Designing an antibody against a DUF7344 domain

A glutamine on one of this target's helices offers a polar amide amid a run of leucines and valines. Around it, the site takes in further helical surface, acidic residues and a loop bearing arginine. The target was a DUF7344 domain-containing protein, possibly just one domain of it, and the binder was an antibody Fv.

Target sequence: MQYLVWRVGHAETPIERDPLAAALAAWYRDELGKESADEHQMAVMLHHVLLPKLEDADLIDRTPAGISPTQLTEQVVPVLRGRFDGGSYDRNDGGTS

Starting binder: VH: EVQLVQSGAEVKEPGSSVKVSCKASGGIFRKYAISWVRQAPGQGLEWMGVIFPALSLENYAQKFQGRVTITADESTTTVYMELSSLRSDDTALYYCARNPNDYYASGDEDEWDSPWGQGTLVTVSS VL: AIRMTQSPSSLSASVGDRVTITCRASQSAGSKLNWYQQKPGKAPKVLIYGASNLMSGVPSRFSGSGSGTDFTLTISRLQPEDFATYYCQQLEHPPYSFGGGTKVEIK

This is the structural model for those sequences.
């Protein structure tokens, strides 16, 4: 769940479910060595389990435009800094150290 | 209304540990970010750390890194702060507090609330 | 870590005076700054969140302004019940540091 909050908090626009499922599947394969993770399974997991839990915790908003950060997301992202930089997500493209 | 109720005052020996509890009620615990803040006699507020219970995510001020552990139990809606290797300058009033947030996504819930616990006096005797 | 420099450390003022308290951050805190009031023997109470947003139930004589590194709490007409210590806190980056406090005494 921390990776999802990180990804949503760094998106410039609301993220759609399918791109988020692809990112999660890639993260599971690359960082956790879970070879069985695929985008379809992640999409099912996101829809039925992960996104409802995050929404109930006020860590995301689900809107017609996509999945957006909340004010609580903004408090979490600084705490997560440095934890997910090695994945397939480039978090340094506009930032300074 | 969200309420935070802390465990009672403690008197501890130097070198021992203390574990303070903070019971939350009246809200949705998984939406909380809970900070621990202490105040030594006659001094200002000192931030110690935070927990996000829904993510099992903690962060500690460097001054307390290695001595403080913040944990949460969702089944009892309780947060704990444990401070080890106590010394006399750890004598303080310890507060738990829900971090404030500014949101207007839904107007139906009483989620805009930033309560502090009543404080727990920890006295470290020589 | 963002250091918060709060000034003055104490002040004396008369009922009805306009009082200003400042916090300066060592690096930008954006708008993520809160103001707290603490009365003797009580837990702190949030007055203002996000630099300028008044908490429900807080009198309108309290106001906050600023962004980036310079922030101000203003009490437009000081009342006897405003005798307290005031703290700022930044929530931009952990550790979520507090200012040193401002004790407001009524003359």
């Amino acid at each position: 769940m921390q990776y999802l909050v990180w990804r949503v908090g760094h998106a410039e626009t609301p993220i759609e479910r399918d791109p988020l499922a692809a990112a999660l599947a890639a993260w599971y394969r690359d960082e956790l060595g879970k070879e069985s993770a695929d985008e379809h399974q992640m999409a099912v997991m996101l829809h039925h389990v992960l996104l409802p839990k995050l929404e109930d915790a006020d860590l995301i908003d689900r809107t017609p435009a996509g999945i957006s950060p909340t004010q609580l997301t903004e408090q979490v992202v600084p705490v997560l800094r440095g934890r997910f930089d090695g994945g397939s997500y480039d978090r340094n493209d506009g930032g300074t150290s | 209304e969200v309420q935070l109720v802390q465990s009672g005052a403690e008197v501890k020996e130097p070198g021992s540990s203390v574990k303070v509890s903070c019971k939350a009620s009246g809200g949705i615990f998984r939406k909380y970010a809970i900070s621990w803040v202490r105040q030594a006699p006659g001094q200002g507020l000192e931030w110690m750390g935070v927990i996000f219970p829904a993510l099992s995510l903690e962060n500690y001020a460097q001054k307390f890194q290695g001595r403080v552990t913040i944990t949460a139990d969702e089944s009892t809606t309780t947060v704990y702060m444990e401070l080890s290797s106590l010394r006399s300058d750890d004598t303080a009033l310890y507060y738990c507090a829900r971090n404030p947030n500014d949101y207007y996504a839904s107007g139906d819930e009483d989620e805009w609330d930033s309560p502090w616990g009543q404080g727990t006096l920890v006295t470290v005797s020589s | 870590a963002i250091r918060m420099t709060q000034s003055p450390s104490s002040l004396s003022a008369s009922v009805g005076d306009r009082v200003t308290i400042t916090c300066r951050a060592s690096q930008s805190a954006g708008s993520k700054l809160n103001w707290y009031q603490q009365k003797p023997g009580k837990a702190p109470k949030v007055l203002i969140y996000g630099a300028s947003n008044l908490m429900s139930g807080v009198p309108s004589r309290f106001s906050g302004s600023g962004s980036g590194t310079d922030f101000t709490l203003t009490i437009s007409r000081l009342q006897p019940e405003d005798f307290a210590t005031y703290y700022c806190q930044q929530l931009e980056h952990p550790p979520y540091s507090f200012g040193g406090g401002t004790k407001v005494e009524i003359k």

Every complex described here was a model, and every binding outcome was predicted from such models rather than measured. Numbering runs sequentially along each chain, not by an antibody convention. Binder residues are marked heavy-chain or light-chain, and unmarked residues belong to the target.

1. The first round changed heavy-chain I to T at position 28, in CDR-H1, where the isoleucine only grazed D56. With this edit introduced, the models showed steady binding. The threonine made no lasting contact, suggesting that this peripheral position contributed little. The starting design remained the running best.

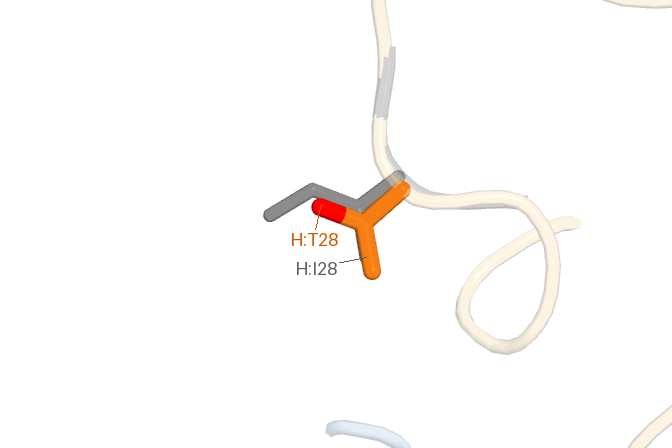
Heavy-chain I to T at position 28, with the old binder overlaid on the new model and no target residue near enough to draw; close-ups show old side chains gray, new ones orange and target residues blue. Each close-up shows one of several predicted models, with close polar atoms joined by dashes; the discussion ignores those that don't recur across predictions.

2. Next came heavy-chain L to I at position 55, in CDR-H2. The leucine packed against M1, Q2, V5, L59 and V76, and its backbone hydrogen-bonded to Q2. The edit left the predicted hold about as it was and was not kept. Isoleucine retained Q2, L59 and V76 but gave up M1 and V5. Heavy-chain S56 gained a backbone bond to Q2, while heavy-chain R30 lost D56 and light-chain H93 lost R81. A branched hydrocarbon of equal size apparently suited this greasy patch.

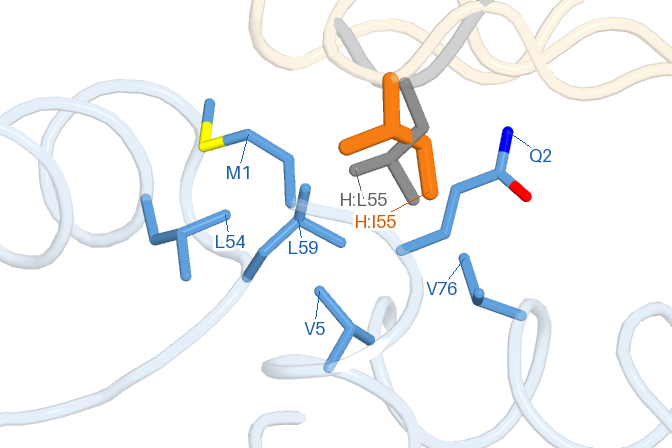
Heavy-chain L to I at position 55, with target M1, Q2, V5, L54, L59 and V76.

3. The same leucine, on its largely nonpolar patch, was the subject of heavy-chain L to D at position 55. In this event, affinity was predicted to fall sharply. No reliable complex emerged, so new contacts could not be read. Burying a carboxylate among hydrocarbon side chains would probably cost water interactions that nothing there could replace.

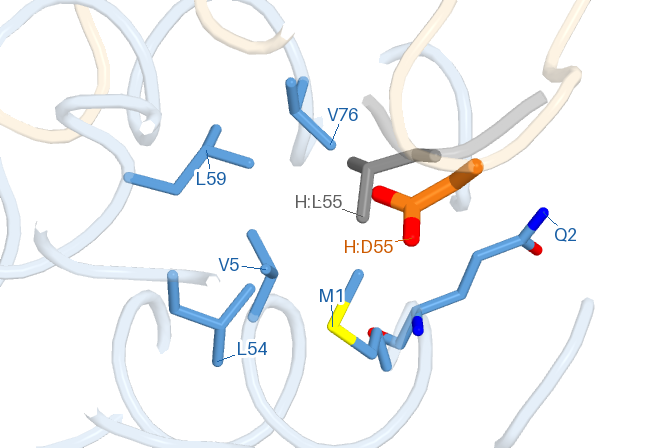
Heavy-chain L to D at position 55, overlaid on the earlier complex near target V5, L59 and V76.

4. This round combined heavy-chain R to G at position 30, A to V at position 54 and L to F at position 57. The arginine had rested on D56 and A57, the alanine had brushed M1, A57 and L59, and the leucine had packed against V79 and L80. The effect on predicted binding was a large reduction. The model could not place this variant with confidence. Lost arginine packing or crowding in CDR-H2 might have been responsible, but the edits could not be separated.

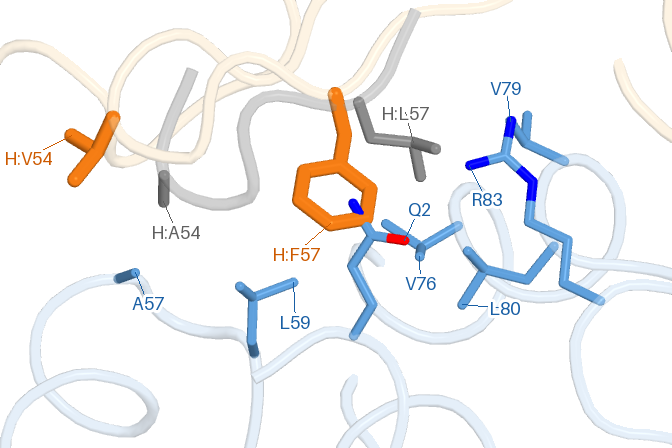
Heavy-chain L to F at position 57 and A to V at position 54, overlaid on the earlier complex near target A57, L59, V79 and L80.

5. Heavy-chain S to Y at position 56 replaced a CDR-H2 residue that lay lightly against Q2. The variant's modelled grip was about the same as before, and it was set aside. Tyrosine likewise only skimmed Q2, so the ring probably pointed toward solvent.

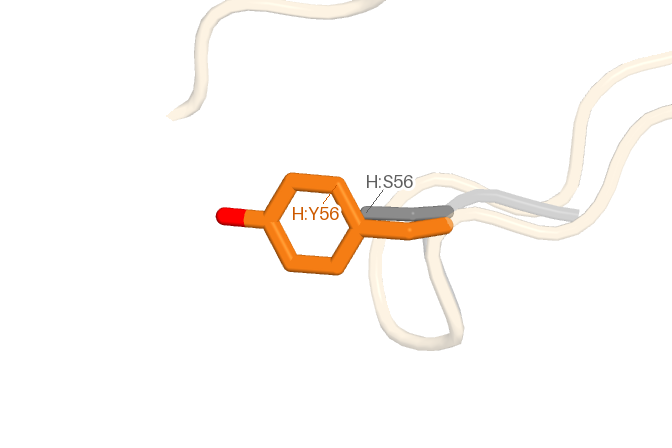
Heavy-chain S to Y at position 56, with no target residue near enough to draw.

6. Heavy-chain L to M at position 55 revisited the leucine lying against M1, Q2, V5, L59 and V76. With it introduced, the prediction was looser binding. Methionine reached Q2, V5 and L59 but lost M1, V76 and the backbone bond to Q2, and light-chain H93 let go of R81. Being hydrophobic was seemingly not enough, as a flexible, unbranched chain may have filled the space less well.

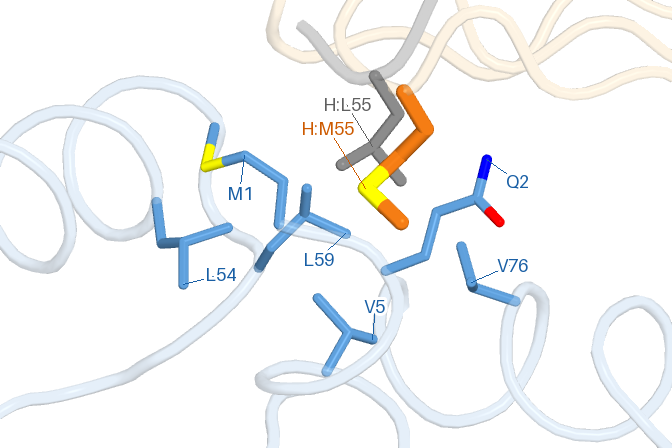
Heavy-chain L to M at position 55, with target M1, Q2, V5, L59 and V76.

7. Heavy-chain L to F at position 55 put an aromatic ring in place of that leucine between the target's amino terminus, L59 and V76. It left the predicted hold far looser than in the running best. No trustworthy binding arrangement was found. The rigid ring was plausibly too bulky for a space that accepted leucine and isoleucine.

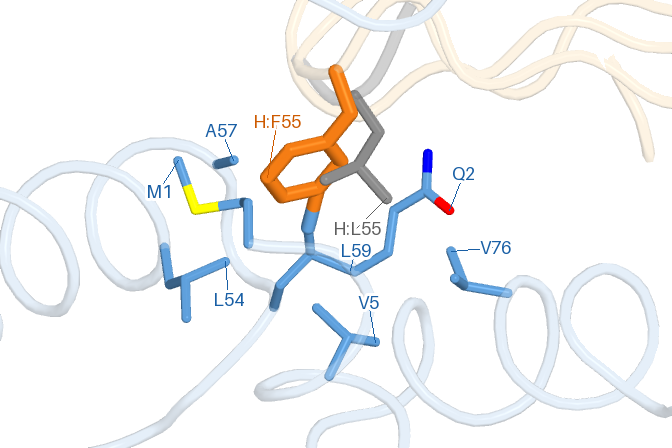
Heavy-chain L to F at position 55, with target Q2, V5, A57, L59 and V76.

8. Heavy-chain Y to R at position 104 altered a CDR-H3 residue with no persistent target contact. Affinity was predicted to increase, and the variant became the running best. The arginine found no steady partner either, and heavy-chain R30 stopped packing against D56, so the contacts did not explain the gain. Longer-range attraction to the target's acidic residues was one possibility.

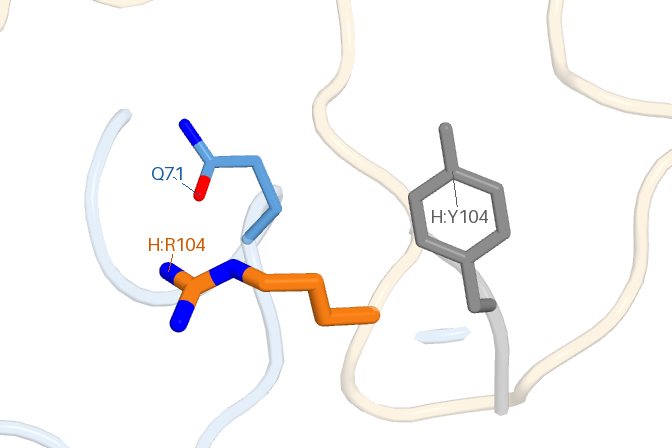
Heavy-chain Y to R at position 104, with target Q71.

9. This round joined heavy-chain A to L at position 33, F to Y at position 52 and L to V at position 55. The alanine had grazed L72 and Q75, the phenylalanine had packed against L72, Q75, V76 and V79, and the leucine had filled its usual patch. The effect on computed binding was a reduction. The new leucine met Q75. Tyrosine hydrogen-bonded to the A57 backbone and lay against L59, L72 and V76, leaving Q75 and V79. Valine kept only M1 and the backbone bond to Q2, and light-chain Y96 lost its bond to the Q75 backbone. Thinner packing may have outweighed the new bond, though no single edit could be blamed.

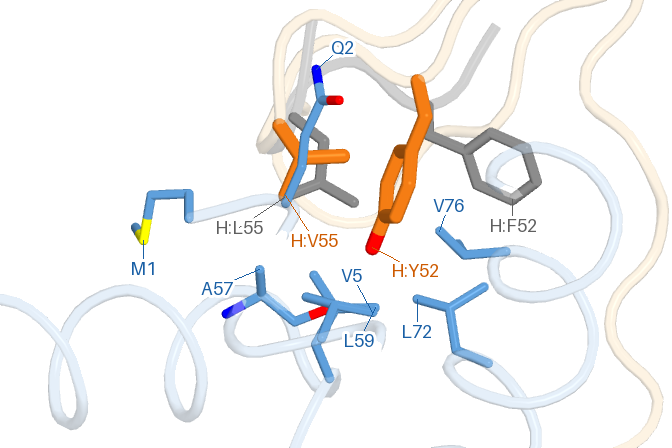
Heavy-chain L to V at position 55 and F to Y at position 52, with target M1, Q2, A57, L59, L72 and V76.

10. Heavy-chain Y to R at position 103 replaced another CDR-H3 tyrosine without a regular partner. The variant's predicted grip was tighter than before, and the edit joined heavy-chain R104 in the running best. The arginine packed against D58 and formed salt bridges with D58 and D61. A long, positive side chain probably reached acidic groups that the tyrosine had left unused.

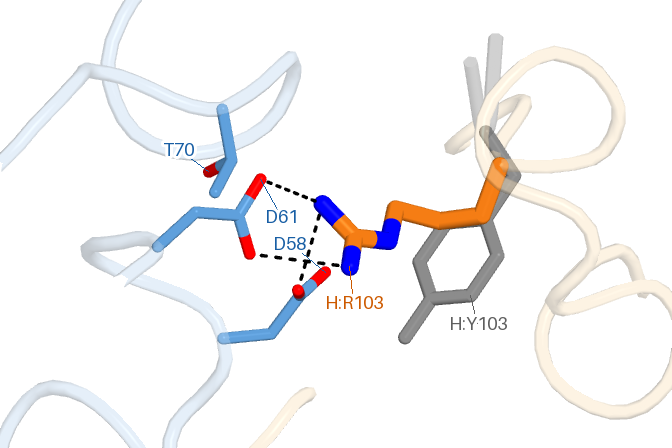
Heavy-chain Y to R at position 103, with target D58, D61 and T70.

11. Heavy-chain A to R at position 33 changed the small CDR-H1 residue just touching L72 and Q75. With this edit introduced, the models showed much looser binding. The arginine packed against Q75 and hydrogen-bonded to it, but heavy-chain N99 and the heavy-chain P100 backbone lost their bonds to Q75, and heavy-chain N101 lost its bond to D58. The bulky newcomer seemed to displace CDR-H3 from its partners.

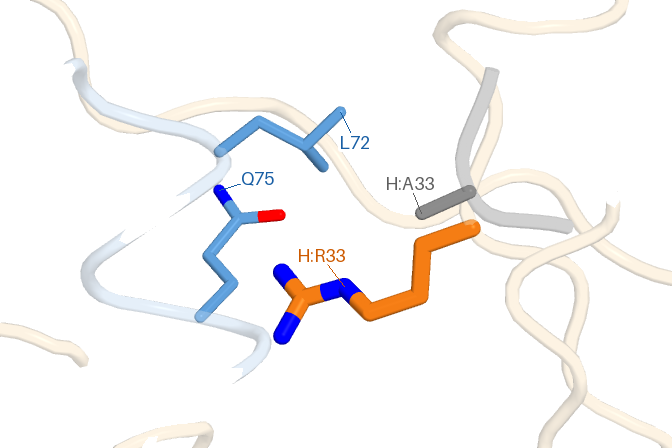
Heavy-chain A to R at position 33, with target L72 and Q75.

12. Heavy-chain F to T at position 52 and L to V at position 57 came with light-chain P to Y at position 94, in CDR-L3. All the old residues had touched V79. The phenylalanine also covered L72, Q75 and V76, the leucine L80, and the proline P78. Together the edits left the predicted hold far looser, with no dependable model of the complex. Shrinking the heavy-chain residues while enlarging the light-chain one may have spoiled the fit around V79, but their shares were unknown.

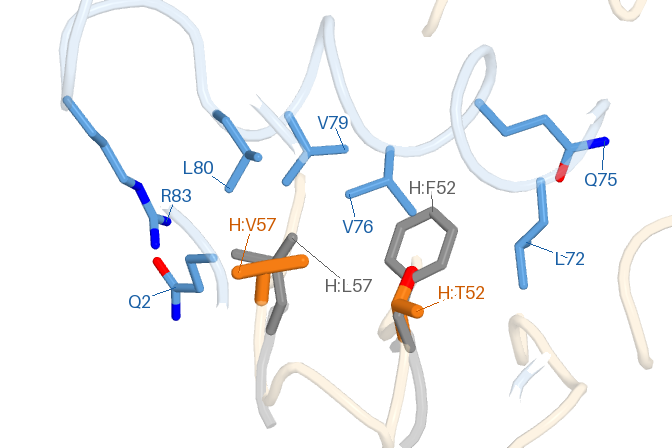
Heavy-chain L to V at position 57 and F to T at position 52, overlaid on the earlier complex near target L72, Q75, V76, V79 and L80.

13. Heavy-chain L to P at position 55 again replaced the leucine spanning M1, Q2, V5, L59 and V76. Affinity was predicted to decrease. Proline preserved the backbone bond to Q2 but packed only against L59. Its short ring probably left much of the patch uncovered.

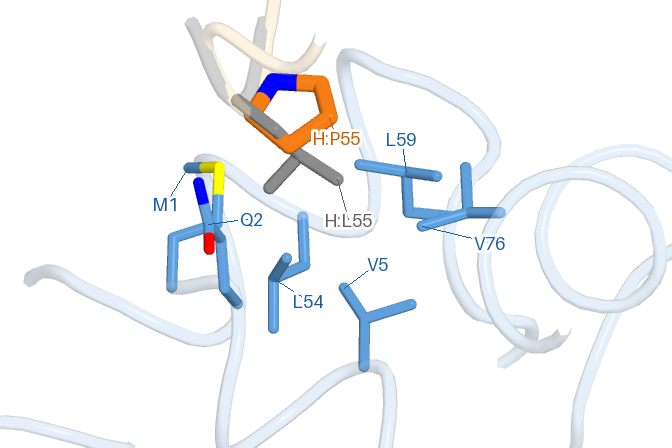
Heavy-chain L to P at position 55, with target M1, Q2, V5, L59 and V76.

14. Heavy-chain D to Q at position 102 changed a CDR-H3 residue whose backbone hydrogen-bonded to Q71. The effect on predicted binding was roughly neutral, and the aspartate stayed. Glutamine kept that bond and added a side-chain bond and packing with Q71, while heavy-chain R103 lost its packing and salt bridge with D58. The gains and losses may have cancelled.

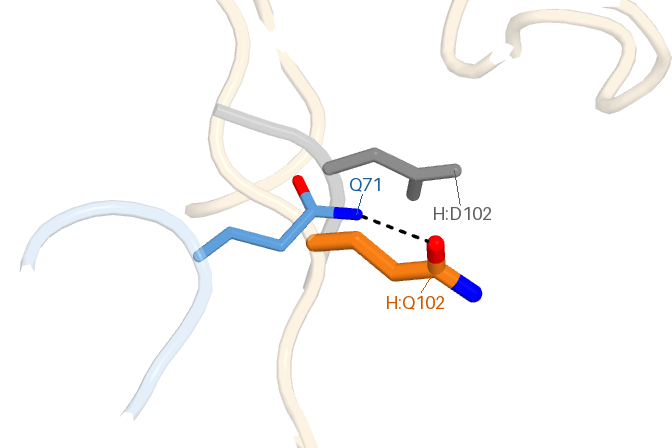
Heavy-chain D to Q at position 102, with target Q71.

15. Heavy-chain N to L at position 99 accompanied light-chain L to Q at position 91 and P to V at position 94. The asparagine had hydrogen-bonded to Q75, the leucine had no stable contact, and the proline had rested on P78 and V79. The variant's modelled grip was tighter than before, and all three edits were kept. The new leucine packed against Q75, glutamine brushed Q75 and P78, and valine held V79. The heavy-chain P100 backbone gained a bond to Q71, and light-chain E92 gained a backbone bond and a salt bridge with R81. Heavy-chain N101 lost its bond to D58, and heavy-chain R103 its packing there. The loops perhaps settled more favorably against the helix and R81, but credit belonged only to the set.

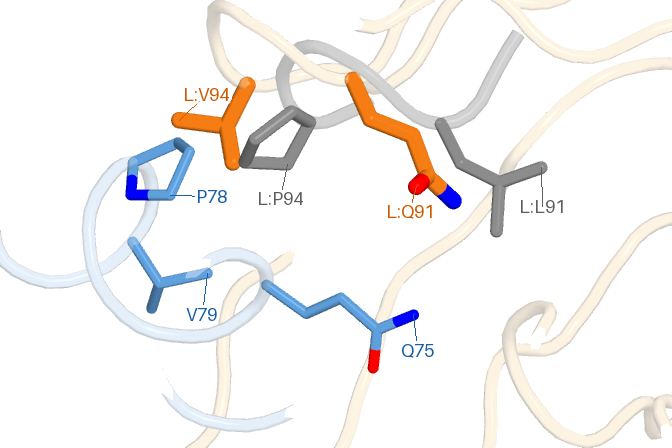
Light-chain P to V at position 94 and L to Q at position 91, with target Q75, P78 and V79.

That variant was the overall best, carrying heavy-chain L99, R103 and R104 with light-chain Q91 and V94. It was predicted to bind far better than the start, although its modelled interface was only moderately confident.

Final binder: VH: EVQLVQSGAEVKEPGSSVKVSCKASGGIFRKYAISWVRQAPGQGLEWMGVIFPALSLENYAQKFQGRVTITADESTTTVYMELSSLRSDDTALYYCARLPNDRRASGDEDEWDSPWGQGTLVTVSS VL: AIRMTQSPSSLSASVGDRVTITCRASQSAGSKLNWYQQKPGKAPKVLIYGASNLMSGVPSRFSGSGSGTDFTLTISRLQPEDFATYYCQQQEHVPYSFGGGTKVEIK

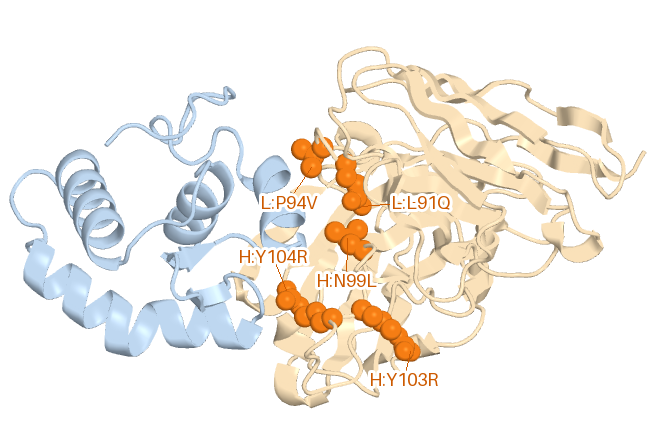
The whole final complex, with the target pale blue, the binder pale orange and side chains that differ from the start as orange spheres.

The predictions favored a nonpolar core. Heavy-chain position 55 needed a branched, leucine-sized hydrocarbon against L59 and V76, while aspartate, phenylalanine, methionine and proline all fared worse. Heavy-chain F52 and L57 and light-chain V94 enclosed V79, though none was tested alone. Q75 was served by hydrogen bonds from the heavy-chain P100 backbone and light-chain Y96, with heavy-chain L99 packed alongside and a small residue at heavy-chain position 33.

At the rim, the predictions favored arginine at heavy-chain positions 103 and 104, although the salt bridges of heavy-chain R103 were not evident in the final model. Light-chain E92 and H93 offered acidic and polar partners for R81, while nearby light-chain K32 presented a like charge. Above all, the models argued against charge or excess bulk at heavy-chain position 55, and against crowding Q75 at the cost of its existing bonds.